The target is a STAS domain-containing protein from Methanocalculus.

Target sequence: MLEIETGMEEDIGIIRPSGRLDAASFTLLDAAFERLIGEGLRIIILDAGELLYTSSSGLRVLLSAQKRLKQTGGELRIAALRPEIDAVFTMTGLTSVFTIRESVSEALSG

Starting nanobody, numbered sequentially along the chain: DVQLQESGGGLVQAGGSLRLSCAASGSIDSLDVVGWWRQAPGKEREFVARILIGVDTLLADSVKGRFTISIDSAENTLALQMNRLKPEDTAVYYCFAYQDTLYWGQGTQVTVSS

Co-folded model of the target and the binder:
């Protein structure tokens, strides 16, 4: 089960997934990115504080969102990864691919 | 739940090649990530390569152009082809997999002599 909340801080979009990002749920997150990018937001923060699991489908959504944002001159920032999800990023070599921050507050500062 | 067993390690002269294999107890194609890490004596484990199943492949800069990672679906094995080996490649090579959690093999020794 995946629930998604969206918000905005000034000109920065914030997406907060809660639960499991997998083959059954990845389209929910993809749609949230598509909507915010379509509204013209160039900087989006993924608040991963309640992201409990991700599959390869979920990682694909994040890679795709980053690519789309870079094409507009923007960026994706990932914040507050739980230790077990951070381990997945580390083990798969993705910590150097994304901008990762300890907290949403830090991600807001750039 | 997923068991991994590496094979193919050994002693090889610098400039030589080796092919490592990793057998899995379940279907590799049903996993999310498979790959290789290595650990040289007295050093921390180092990322080598991985496949995001259905997505892409990533190799560490230190092995790019020399190593190739692949899945043999018929044999249900993950392979690491290592060419133009250097003494710096000497390490225990560990296969890993991710689905619900991270799984590790026991490791296979690769020794590259000068």

The structures and binding outcomes below are all computed predictions, with no affinity measurement behind them.

The first design carried V55S+F96Y, and in summary it was a predicted setback. In CDR2, serine still lay against target R60, as valine had. In CDR3, tyrosine kept the phenylalanine's contact with target M91 and added a hydrogen bond to its backbone. Despite that bond the pair fared worse, and the contacts did not reveal which substitution was responsible.

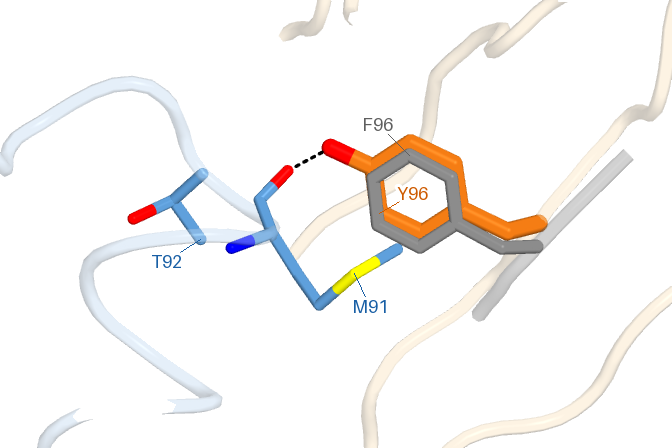
F96Y beside target M91 and T92, with the old side chain in gray, the new one in orange and target residues in blue. Only one of the repeated predictions is pictured each time, with dashes for its possible hydrogen bonds; some don't hold up in repeat predictions, and the text doesn't count them.

V55T+Y98I in the binder likely made it far poorer than the incumbent, which was still the starting sequence. Y98, in CDR3, had rested on target Y53 and V88 while hydrogen-bonding to the backbone of target T54. Isoleucine has neither the ring nor the hydroxyl for that job. However, the complex could not be modelled reliably, and the threonine facing target R60 may have shared the blame.

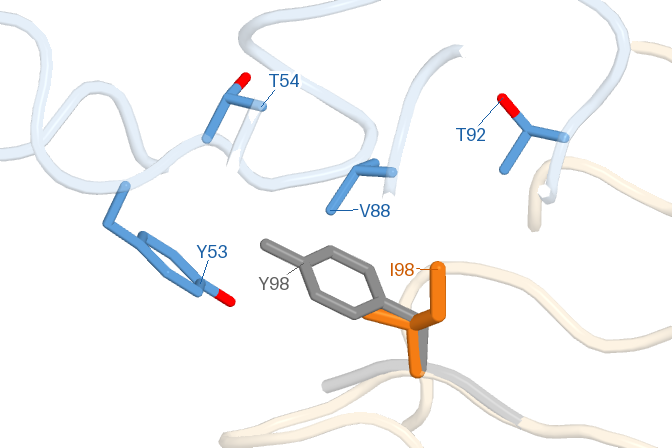
Y98I laid onto the earlier design's pose, near target Y53, T54, V88 and T92.

Introducing L102F gave a predicted improvement in binding. Leucine at this CDR3 position had reached only target M91, whereas phenylalanine also covered A87 and V88. These helical residues form a nonpolar patch, which the broad ring probably buried more completely. Binder V55 also picked up a contact with target S56. This design became the incumbent.

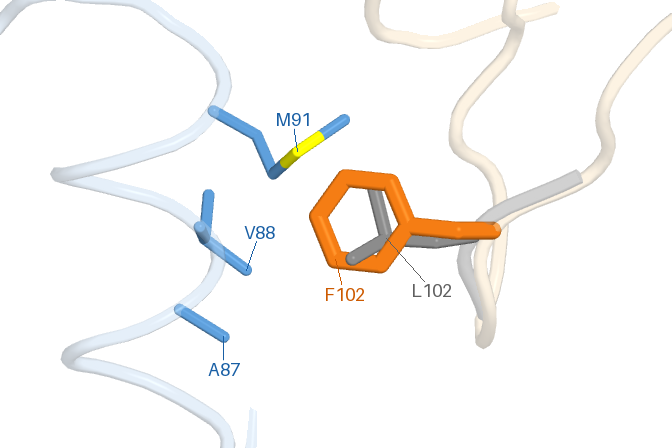
L102F with target A87, V88 and M91.

For Y98L, the prediction was a setback. Leucine still touched target V88 but could not make the hydrogen bond to the backbone of target T54. Nearby, binder Q99 gained a backbone hydrogen bond to target Y53, while binder D100 lost its salt bridge with target R20. The tyrosine seemed to help position this stretch of CDR3 as well as supply nonpolar surface.

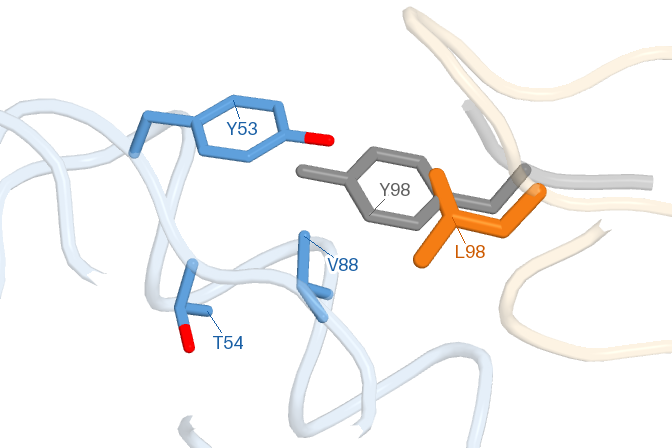
Y98L with target Y53, T54 and V88.

With G54D+F96Q, the binder was likely poorer than the incumbent. The CDR2 glycine had made a backbone hydrogen bond to target R60; aspartate only grazed that arginine, despite their opposite charges. Glutamine settled against target M91, with which F96 had by then only marginal contact. Replacing glycine may have constrained the loop, although the two substitutions could not be judged separately.

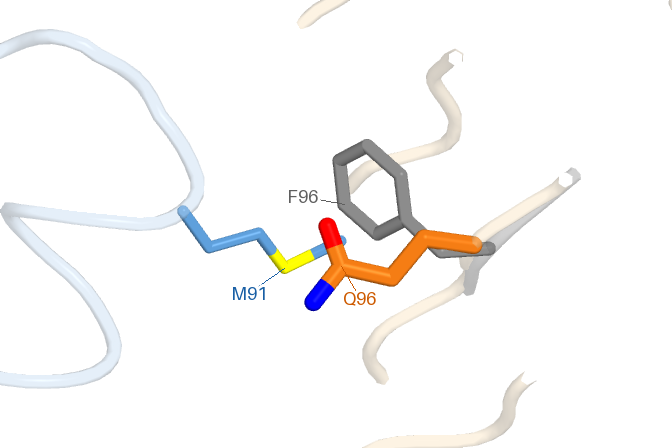
F96Q next to target M91.

Putting in F96R brought a predicted gain in binding. Arginine lay against target M91 where phenylalanine had only brushed it, perhaps because its long, flexible stem could follow the methionine more closely. The surroundings shifted too: binder V33, L52 and Y98 gained contacts with target M91, S56 and Y53, respectively. The losses included the hydrogen bond from framework W37 to the target M91 backbone, so the benefit may have come from a broader reseating. R96 joined F102 in the incumbent.

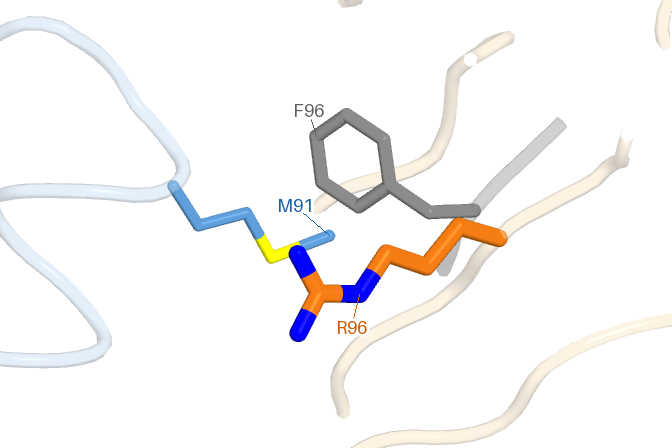
F96R next to target M91.

F102G amounted to a large predicted setback. Without a side chain, this position no longer held on to target A87, V88 or M91. Binder Y98 also lost its contact with target Y53 and its hydrogen bond to target T54, and in CDR1, D32 no longer leaned on target S56. The ring apparently steadied the interface well beyond its own patch.

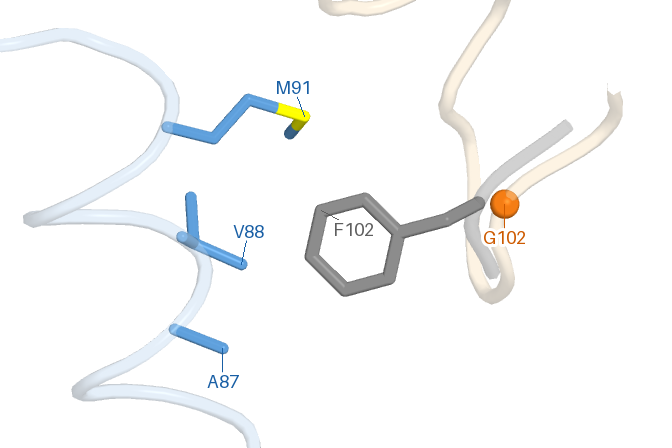
F102G with target A87, V88 and M91.

R96V in the binder was likely much poorer than the incumbent. Valine still touched target M91, and framework W104 came into contact with it too, but binder V33 and Y98 both lost that methionine, and Y98 lost target Y53 as well. A short, branched side chain seemed unable to support the arrangement that had formed around arginine.

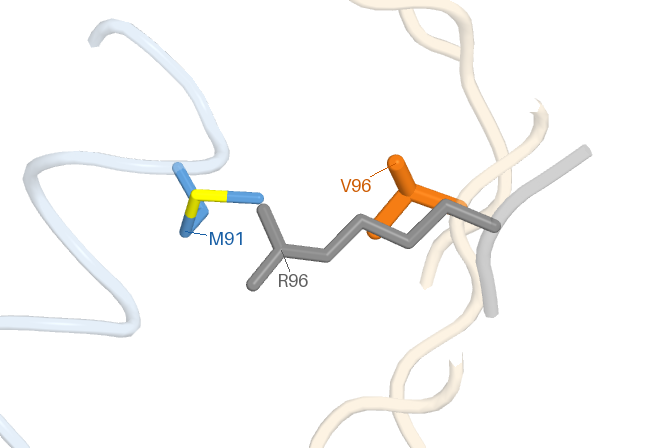
R96V next to target M91.

Introducing D100K produced a decline in predicted binding. The CDR3 aspartate had formed a salt bridge with target R20 and a backbone hydrogen bond to target Y53, both loop residues. Lysine lost these and merely rested on the tyrosine. Placing a positive charge near an arginine, where there had been an attractive pair, was the likely cost.

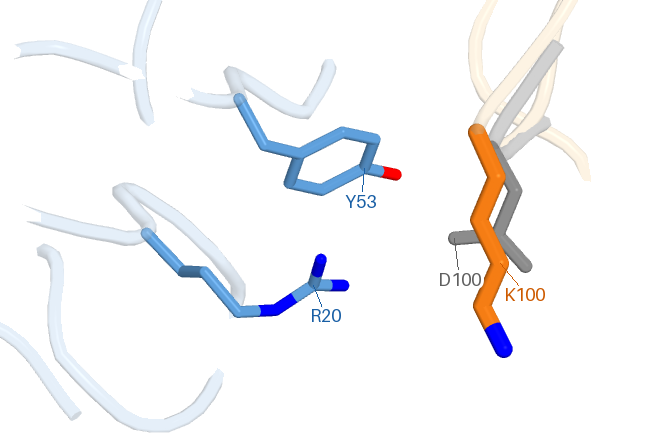
D100K with target R20 and Y53.

The verdict on L52I+D100E was a predicted improvement. In CDR2, isoleucine kept the leucine's contacts with target S56 and L59 and added T92. Glutamate preserved both the salt bridge to target R20 and the backbone hydrogen bond to target Y53, and with its extra methylene it also lay against that tyrosine. Each substitution retained the chemistry while extending the contact, so either or both could have helped. Both were carried into the incumbent.

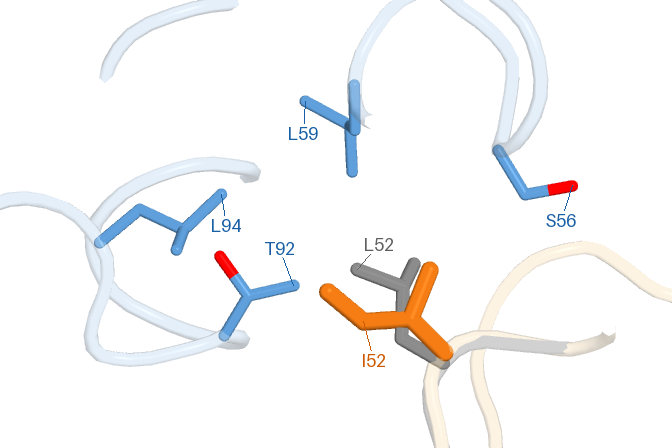
L52I with target S56, L59, T92 and L94.

Y98M+F102Y left the binder likely far poorer than the incumbent. No dependable pose emerged, so the new contacts were unknown. Methionine removed the ring and hydroxyl of Y98, which had touched target V88 and M91 and bonded to the T54 backbone. Tyrosine added a polar group to the ring covering target A87, V88 and M91. Either could have unsettled this shared patch.

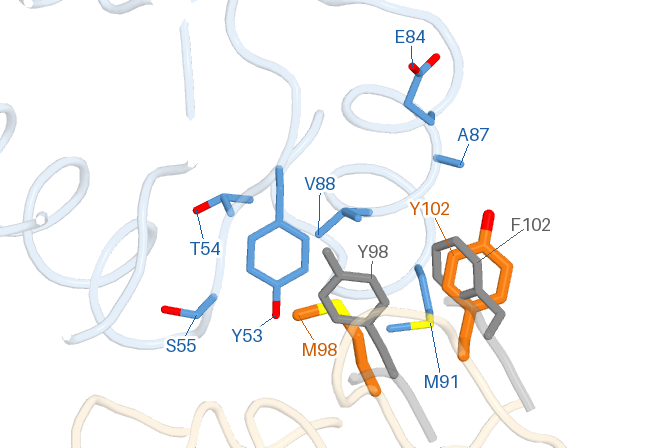
Y98M and F102Y amid target Y53, T54, S55, E84, A87, V88 and M91.

With Y98D came a steep decline in predicted binding, and the model could not place the binder with confidence. Aspartate can form hydrogen bonds, but it was probably too short to stand in for tyrosine at the target T54 backbone. It would also have brought a charge to the nonpolar surface of target V88 and M91.

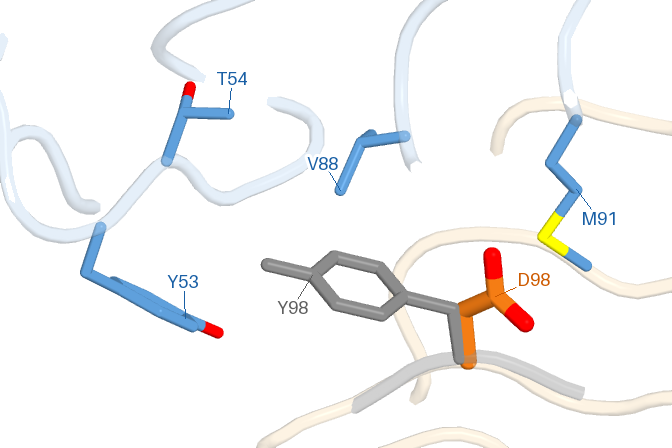
Y98D laid onto the earlier design's pose, near target Y53, T54, V88 and M91.

In sum, F102V was a large predicted setback. Valine held target M91 but fell short of A87 and V88, and binder E100 lost its backbone hydrogen bond to target Y53. Taken with leucine and glycine at this position, the result suggested that the patch needed a side chain with breadth as well as hydrophobicity.

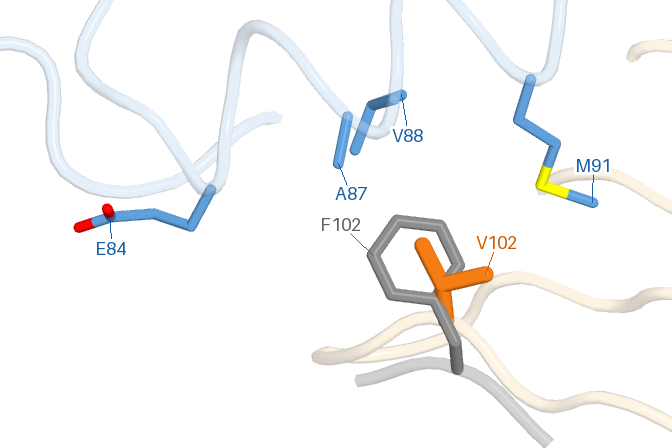
F102V with target E84, A87, V88 and M91.

Y98L, now in a binder carrying I52, R96 and E100, was likely far poorer than the incumbent. Leucine again kept target V88 and forfeited the hydrogen bond to T54, and this time contact with M91 went too. Binder E100 also lost its backbone bond to target Y53. The intervening substitutions evidently had not made the tyrosine dispensable.

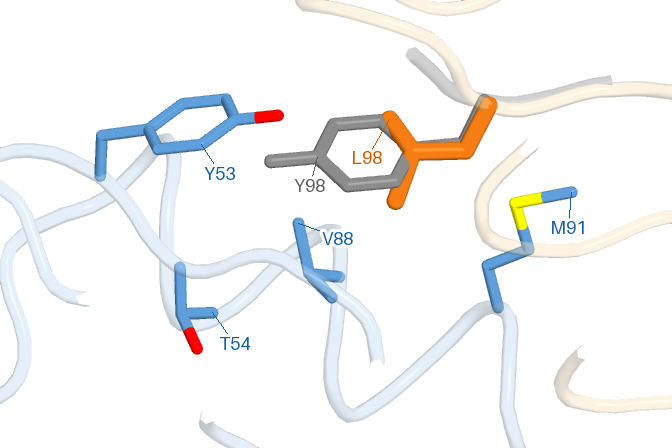
Y98L with target Y53, T54, V88 and M91.

Bringing in V55P caused a sharp drop in predicted binding. Valine had rested on target R60, whereas proline made no lasting contact with the target; a new contact between binder L58 and target G93 did not compensate. Proline restricts the backbone and removes its amide hydrogen, so it may have distorted the CDR2 turn as well.

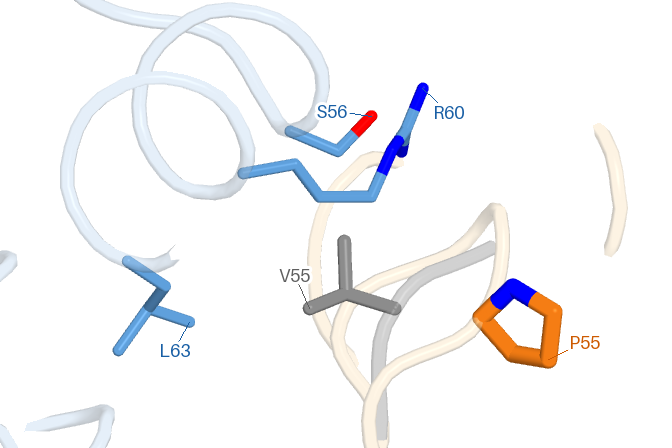
V55P near target S56, R60 and L63.

The outcome for R50T+Y98K was a major predicted setback. Lysine reproduced the tyrosine's contacts with target T54, V88 and M91. In CDR2, threonine still touched target T92, but its hydrogen bond went to the backbone of M91, where arginine's had gone to T92. Framework W37 and F47 gained contacts, while the backbone bonds from binder I53 to target S56 and from binder E100 to target Y53 disappeared. The binder may have shifted, or lysine's charge may have sat badly on the nonpolar patch; the contacts could not settle which mattered.

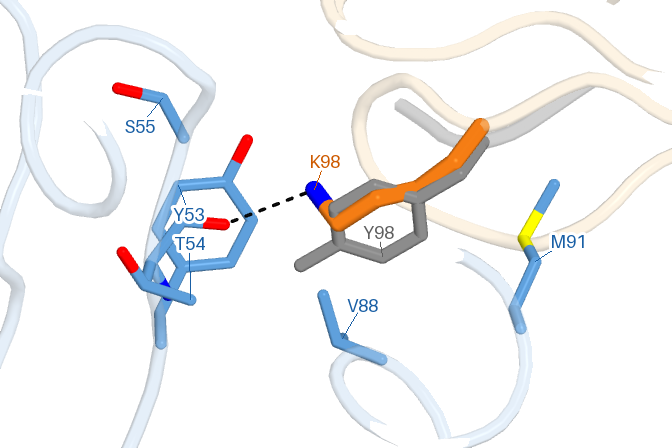
Y98K with target Y53, T54, S55, V88 and M91.

F102R in the binder was likely poorer than the incumbent. Arginine kept target A87 and M91 and formed a salt bridge with target E84, but gave up V88. Its length may explain why it fared less badly than valine or glycine, yet the new charge pair apparently did not repay the loss of the ring.

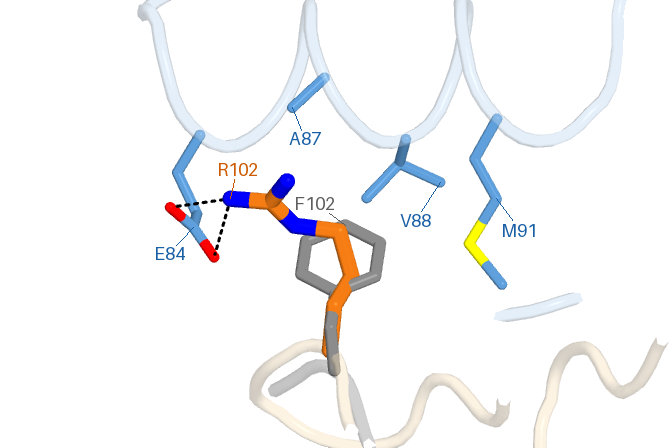
F102R with target E84, A87, V88 and M91.

Introducing I52F+Y98F led to a large decline in predicted binding, with no trustworthy pose to inspect. Phenylalanine may have been too bulky for the space isoleucine occupied among target S56, L59 and T92. At binder position 98, the ring remained but the hydroxyl available to the target T54 backbone was gone. Neither explanation was tested on its own.

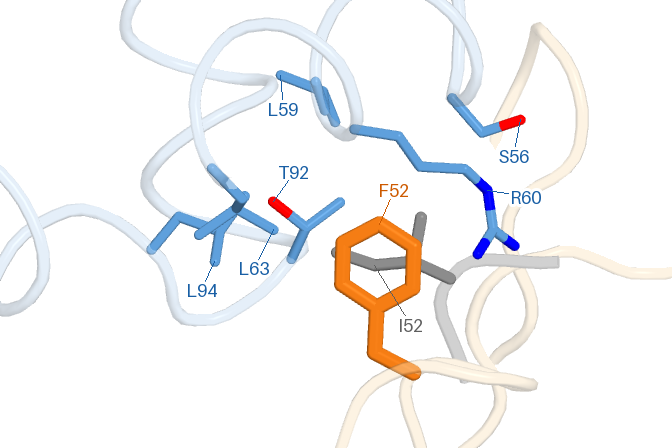
I52F with target S56, L59, R60, L63, T92 and L94.

The best design overall was therefore L52I+F96R+D100E+L102F, predicted to bind far better than the starting nanobody and modelled with a confident interface.

Final sequence: DVQLQESGGGLVQAGGSLRLSCAASGSIDSLDVVGWWRQAPGKEREFVARIIIGVDTLLADSVKGRFTISIDSAENTLALQMNRLKPEDTAVYYCRAYQETFYWGQGTQVTVSS

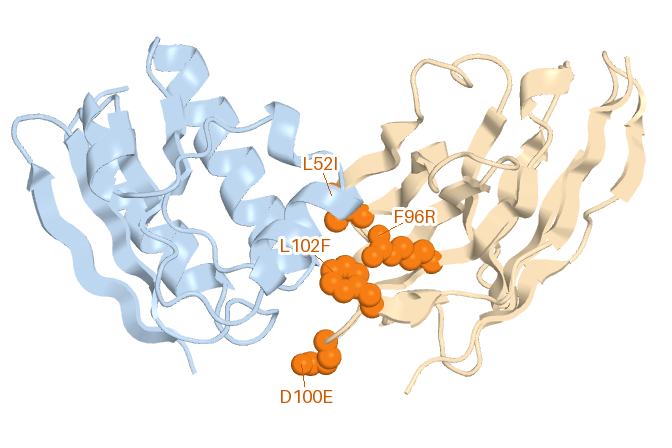
The final complex, with the target in pale blue, the binder in pale orange and the side chains that differ from the start as orange spheres.

The predictions favored a binder that covered the target's nonpolar helical patch of A87, V88 and M91 with large side chains. Phenylalanine did this best at binder position 102, where smaller or charged residues fell behind. At 96, arginine outperformed phenylalanine and valine alongside target M91, with binder V33 and W37 also touching that methionine. At 98, tyrosine joined the patch to the backbone of target T54. Every design that replaced it fared worse, although only leucine and aspartate were tested alone.

Around that core, the models favored an acidic residue at binder position 100, facing target R20, and a branched aliphatic one at 52, against target S56, L59 and T92. The best design also retained binder V55 against target R60, along with hydrogen bonds from binder D32 to target Y53 and S56, from the binder I53 backbone to target S56, and from binder R50 to the target T92 backbone. The predictions argued against shrinking the side chains at 96, 98 or 102, putting a positive charge at 100, placing proline at 55, or trading coverage of the nonpolar patch for a salt bridge at its edge.